Side-chain swaps in a minibinder against a SpoVT-AbrB domain protein

The target was a SpoVT-AbrB domain-containing protein from Methanosphaera, or possibly one domain of it.

Target sequence: MKKHYITCESLVGKQNNILRVGINYTISNIMRIKPGDYLRWIITQEEETRIKLQKIPPDEKDTVLPEVINKTVIVSNHHNRITIPETIRVAANIEKGDTLIWKIRRDDLYGDTIEVLKK

Starting binder, 67 residues: NEEDEPGWQEVIMTYHDEETGQRILFIVRENPKTGRIVADIYDGDKVQKVNSAEEFLEFVDRLLSQN

Modelled complex:
Amino acid sequence: MKKHYITCESLVGKQNNILRVGINYTISNIMRIKPGDYLRWIITQEEETRIKLQKIPPDEKDTVLPEVINKTVIVSNHHNRITIPETIRVAANIEKGDTLIWKIRRDDLYGDTIEVLKK
Amino acid sequence: NEEDEPGWQEVIMTYHDEETGQRILFIVRENPKTGRIVADIYDGDKVQKVNSAEEFLEFVDRLLSQN
């Protein structure tokens, strides 16, 4: 099991009563994320709340994962921001001013997944 | 100078190796408007500089792919 990872931080903002967070340009390059891409928020609440973002193909944008909280968002043209949908915000207890930590391991790259931690 | 253009942002990133405790600090200057990345890479006393997104991604890929 690989034990190498990279971390980076982003601040949660609020615009028009909607929470948003930027995926900084460097993370976007590492994960090959660009404006117009679809990302799926995934929250599991087993022993602890875990938050992930998954890059998904456009033809899967309307799919729903069974038995987990999930919601698909689109990467904005401006600063690669994404919304934090209400169901995600509530389940993960995210608020304006929170800091999210992007954590990337090699295996996550194969799965087009980013682990997200709330500070 | 190019680095004086508007649009540049500075991002701090950290690489971690949990087995060895190795850490590499990246001070990354990025310009989303131009697609440019310039990063200073600090691995203990060793300092490197990469001057493009491509070079940075290759460096990161090598680090994350180590056995």
């Amino acid at each position: 099991m690989k034990k190498h990872y990279i971390t980076c931080e982003s601040l949660v903002g609020k615009q028009n009563n909607i929470l948003r967070v930027g995926i900084n340009y460097t993370i976007s390059n590492i994960m090959r994320i660009k404006p117009g891409d679809y990302l799926r928020w995934i929250i599991t609440q087993e022993e602890e709340t875990r938050i992930k973002l998954q890059k998904i193909p456009p033809d899967e944008k309307d799919t729903v994962l069974p038995e987990v909280i999930n919601k698909t968002v689109i990467v904005s043209n401006h600063h690669n921001r994404i919304t934090i949908p209400e169901t995600i915000r509530v389940a993960a207890n995210i608020e304006k001013g929170d800091t999210l930590i992007w954590k990337i391991r090699r295996d996550d790259l194969y799965g087009d997944t980013i682990e997200v931690l709330k500070k | 100078n190019e680095e004086d253009e508007p649009g540049w942002q500075e991002v701090i990133m950290t690489y971690h190796d949990e087995e060895t405790g190795q850490r590499i600090l990246f001070i990354v200057r990025e310009n989303p408007k131009t697609g440019r990345i310039v990063a200073d890479i600090y691995d203990g006393d060793k300092v490197q500089k990469v001057n493009s997104a491509e070079e940075f991604l290759e460096f990161v890929d090598r680090l994350l792919s180590q056995n």

The site comprised the target's N-terminal segment (K2 to C8), a helical patch (N24 to I30), and nearby R32, R105 and R106. Each round changed the incumbent, the best design so far, and swap positions always refer to the binder. All structures and binding effects were computed, and none was tested experimentally.

Round 1. With E to N at position 30 and L to F at position 64 introduced, predicted affinity held steady. N30 hydrogen-bonded to target N24 and T26, and F64 kept leucine's contacts while reaching target R105. Binder E18 gained a salt bridge and S65 lost a hydrogen bond. The starting design remained the incumbent.

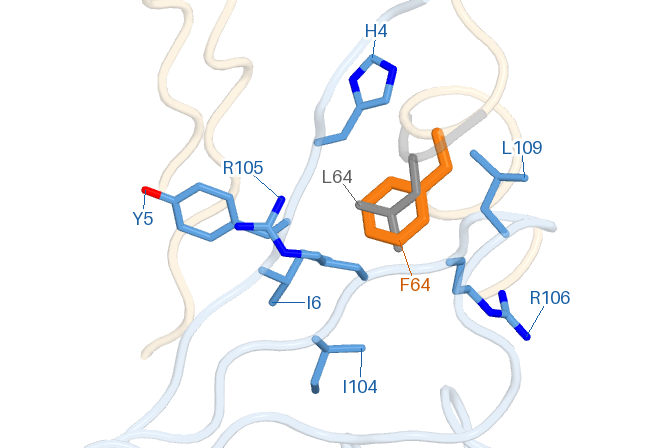
L to F at position 64 near target H4, Y5, I6 and R106, with the old side chain gray, the new one orange and target residues blue. Only one of the repeated predictions is pictured each time, with dashes for its possible hydrogen bonds; a bond that most other predictions lack is treated as absent in the text.

Round 2. Y to I at position 15, E to W at 18, V to M at 60 and L to I at 64 were predicted to reduce affinity sharply. The original residues had all touched the target's N-terminal segment. The variant could not be placed reliably, so contacts offered no explanation.

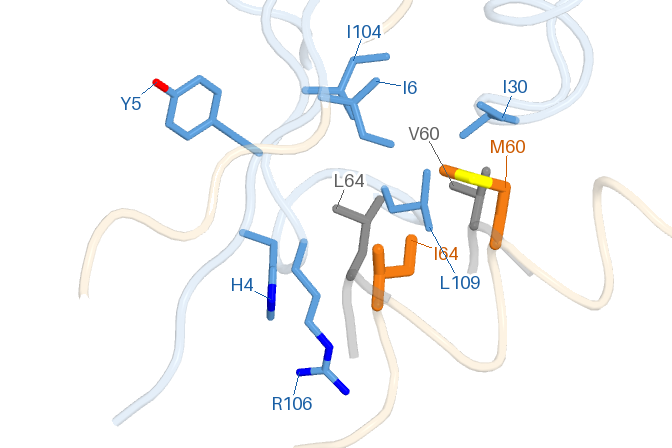
L to I at position 64 and V to M at 60, with target H4, I6, I30 and R106.

Round 3. When T to S at position 14 and E to W at 30 were introduced, modelled binding weakened. S14 kept the backbone bond to target T7. Tryptophan still lay against target Y25 but lost glutamate's hydrogen bonds to Y25 and T26, suggesting that this helix end suited a polar partner.

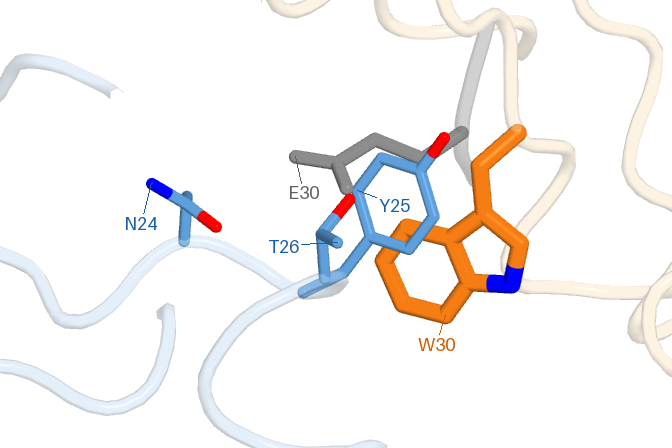
E to W at position 30, with target N24, Y25 and T26.

Round 4. With M to L at position 13, T to I at 14, H to E at 16 and L to Q at 57, predicted affinity fell. L13 lost target T26, Q57 lost target N29, and E16 hydrogen-bonded to target Y5 in place of T7. The binder's helix also lost its polar links to target R106. No single cause stood out.

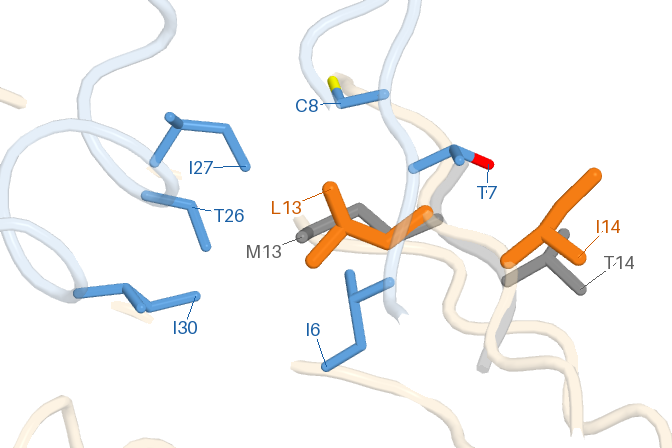
M to L at position 13 and T to I at 14, with target I6, T7, C8 and T26.

Round 5. Y to D at position 15, E to D at 19, F to Y at 56 and L to M at 57 were predicted to reduce affinity greatly. D15 still hydrogen-bonded to target H4 but no longer covered I6, which binder V60 also left. Replacing an aromatic ring with a charge beside that hydrophobic residue plausibly outweighed the new hydrogen bonds from D19 and Y56.

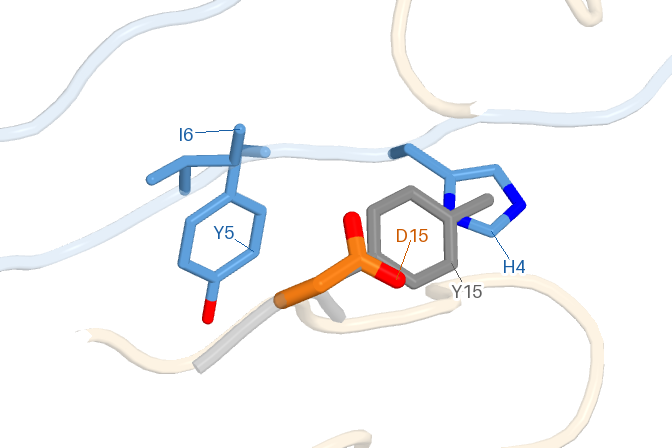
Y to D at position 15, with target H4, Y5 and I6.

Round 6. When E to Q at position 30 and F to L at 59 were introduced, predicted binding improved. The neutral amide stayed against target Y25 and hydrogen-bonded to N29 instead of Y25 and T26, while binder Q9 also reached Y25. Position 59 had no lasting target contact either way, though an indirect effect was possible. This variant became the incumbent.

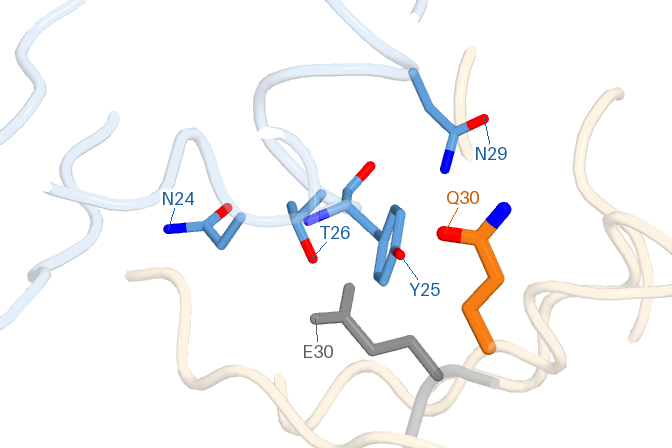
E to Q at position 30, with target Y25, T26 and N29.

Round 7. With Q to E at position 9 and H to E at 16, computed affinity fell steeply. E9 left target Y25, and binder Q30 lost its bond to N29. E16 kept the backbone pairing with target Y5 but gave up histidine's packing and hydrogen bond with T7, a likely contributor.

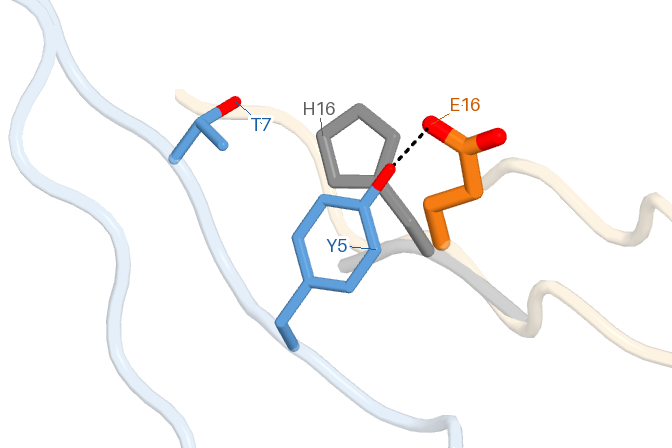
H to E at position 16, with target Y5 and T7.

Round 8. D to L at position 17 and Q to H at 66 were predicted to reduce affinity. Both original residues had rested against target H4, with Q66 adding a backbone hydrogen bond. L17 shifted to target K2 and H66 only grazed the site. New contacts from binder E19 and L63 apparently did not compensate.

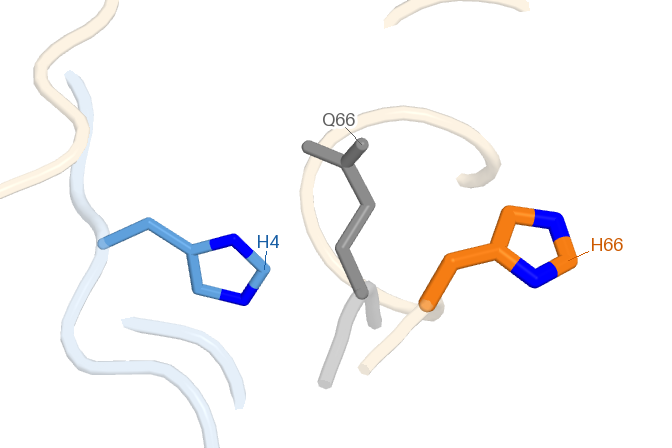
Q to H at position 66, with target H4.

Round 9. When Q to K at position 9, M to L at 13, D to Q at 17 and L to N at 63 were introduced, modelled binding weakened greatly. L13 kept methionine's partners, but K9 scarcely met target Y25, and both Q17 and binder Q66 loosened from target H4. Asparagine may also have destabilized the binder's helix.

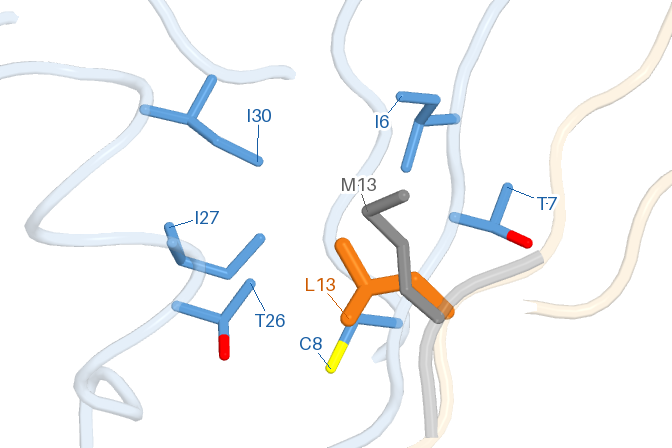
M to L at position 13, with target I6, C8 and T26.

Round 10. With T to I at position 14, H to E at 16, S to A at 65 and Q to E at 66, predicted affinity dropped far. The backbone pairing survived, but E16 again lost target T7. A65 had no hydroxyl to bond to target R106, and E66 left target H4, so several anchors went at once.

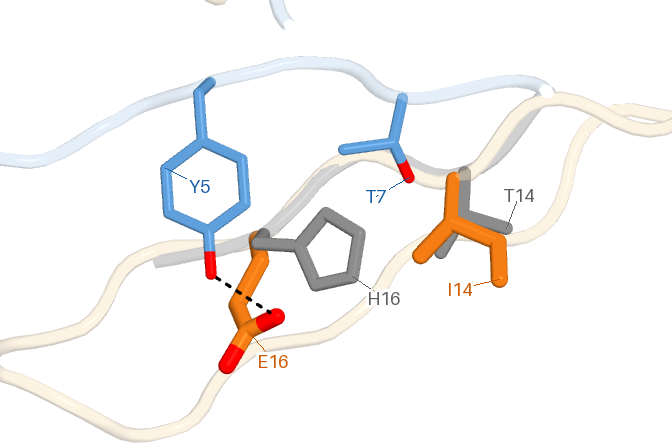
H to E at position 16 and T to I at 14, with target Y5 and T7.

Round 11. N to S at position 1, Q to E at 9, M to L at 13 and G to K at 35 were predicted to enhance affinity. S1 and E9 made no persistent target contact. L13 traded target I6 and T26 for I30, keeping C8, and lysine's long chain settled against target Y25. Binder V11 reached target I27, and Q30 bonded to T26 rather than N29. A closer fit to the helical patch may explain the gain, though no swap was isolated. All four were carried into the new incumbent.

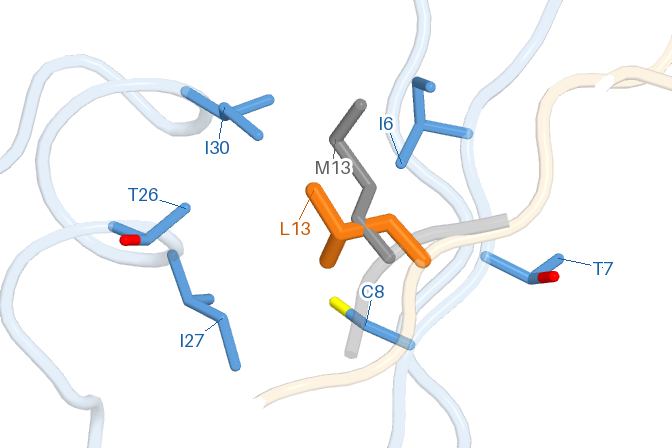
M to L at position 13, with target I6, C8, T26 and I30.

Round 12. When K to G at position 35 and Q to E at 66 were introduced, predicted binding was much weaker. Glycine gave up target Y25, and E66 kept its backbone bond to target H4 but stopped packing there. Binder Y15 also lost its bond to H4, and E18 its salt bridge with target R105.

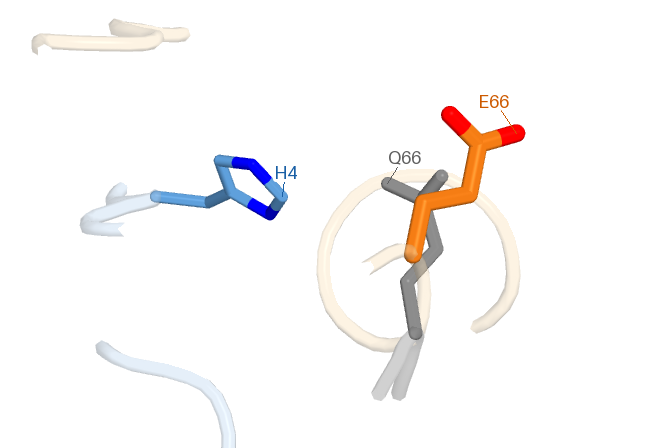
Q to E at position 66, with target H4.

Round 13. With D to L at position 17, V to F at 28, L to D at 64 and S to W at 65, computed affinity fell sharply. No dependable complex emerged. L64 had packed against target Y5, I6 and R106, so a charge there may have been costly, as might extra bulk at position 28 beside target T26.

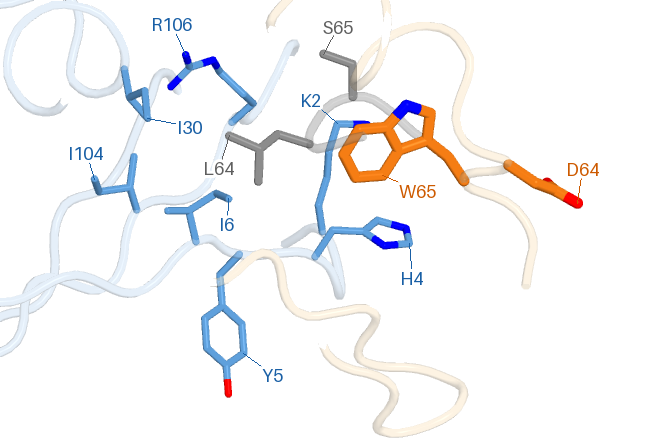
L to D at position 64 and S to W at 65, laid onto the earlier design's pose, with target Y5, I6 and R106.

Round 14. Q to D at position 30 and K to G at 35 were predicted to preserve affinity, and the incumbent stayed. D30 hydrogen-bonded to target N24 and T26, and binder P32 met target Y25 as position 35 withdrew. Lysine thus seemed dispensable here, pointing to the swap at 66 in round 12, unless D30 was compensating.

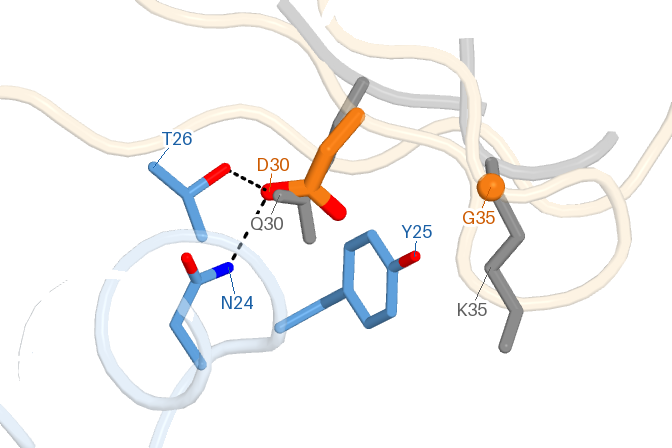
Q to D at position 30 and K to G at 35, with target N24, Y25 and T26.

Round 15. When I to F at position 12, Y to Q at 15, D to E at 17 and F to L at 56 were introduced, modelled binding weakened markedly. F12 stayed peripheral and E17 added target K2. Q15 still bonded to target H4 without packing on it, while L56 lost target I30 and most contact with T26. Removing these two aromatic rings probably thinned the interface.

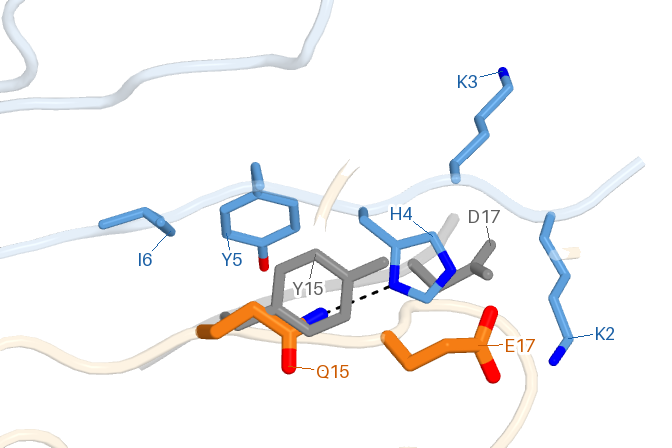
Y to Q at position 15 and D to E at 17, with target K2, H4 and I6.

Round 16. With H to M at position 16, D to G at 17, E to W at 19 and F to W at 56, predicted affinity fell heavily. M16 lost target T7, G17 hardly reached target H4, and W56 lost target I30. W19 merely kept the contact with target K3, so neither tryptophan's bulk brought new partners.

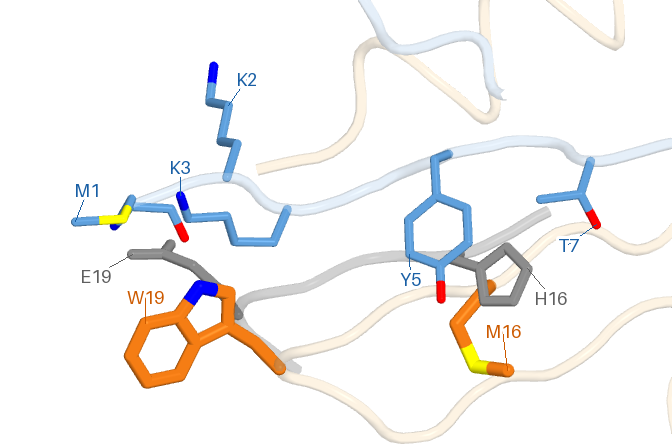
H to M at position 16 and E to W at 19, with target K3, Y5 and T7.

Round 17. L to F at position 13 and T to I at 14 were predicted to leave affinity about the same, and were not kept. F13 added target I6, T26 and I27 to leucine's contacts, and I14 retained the backbone pairing with target T7. Binder V11 and Y15 lost packing, however, so the larger ring may only have redistributed contact.

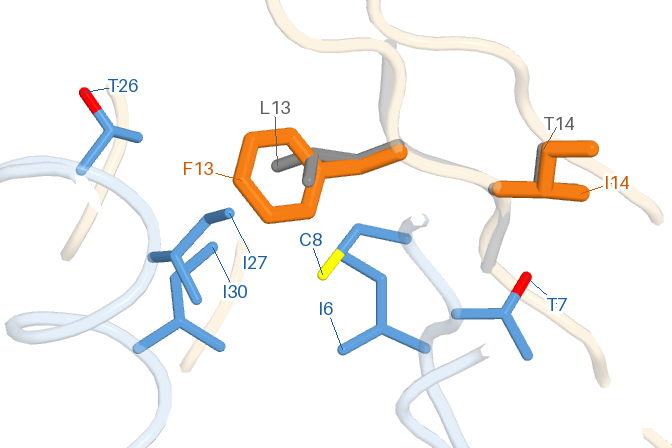
L to F at position 13 and T to I at 14, with target I6, T7, C8, I27 and I30.

The best design came from round 11 and included the swaps from round 6. Its interface was modelled with confidence, and it was predicted to bind far better than the start.

Final binder: SEEDEPGWEEVILTYHDEETGQRILFIVRQNPKTKRIVADIYDGDKVQKVNSAEEFLELVDRLLSQN

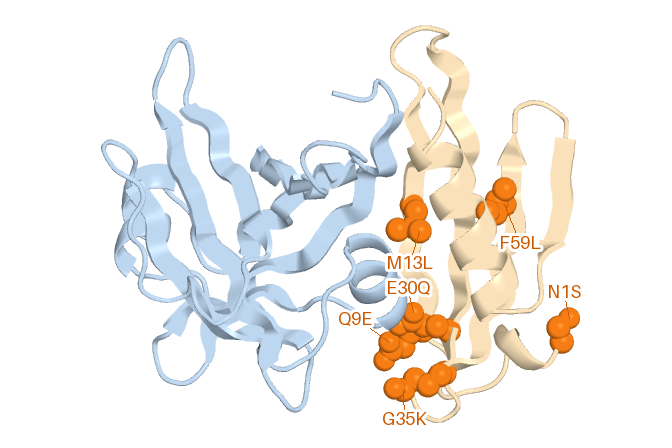
The final complex, with the target pale blue, the binder pale orange and side chains that differ from the start as orange spheres.

The predictions favored a binder strand pairing through backbone positions 14, 16 and 18 with target T7, Y5 and K3. Along it, they favored Y15 for its ring and hydrogen bond at target H4, and H16 for reaching target T7, with binder D17 and Q66 also against H4. Every variant replacing one of those four fared worse, although always alongside other swaps.

Around target I6, C8 and the helical patch, the models favored hydrophobic side chains at binder positions 11, 13, 28, 56, 57, 60 and 64, with leucine or phenylalanine accommodated at 13 and 64. Position 30 suited a polar group able to hydrogen-bond near target T26, while acidic binder residues E18 and D61 met the target's arginines. The predictions argued against charges replacing hydrophobic packing, tryptophan at 30 or 56, and swaps that loosened the hold on target H4 or T7.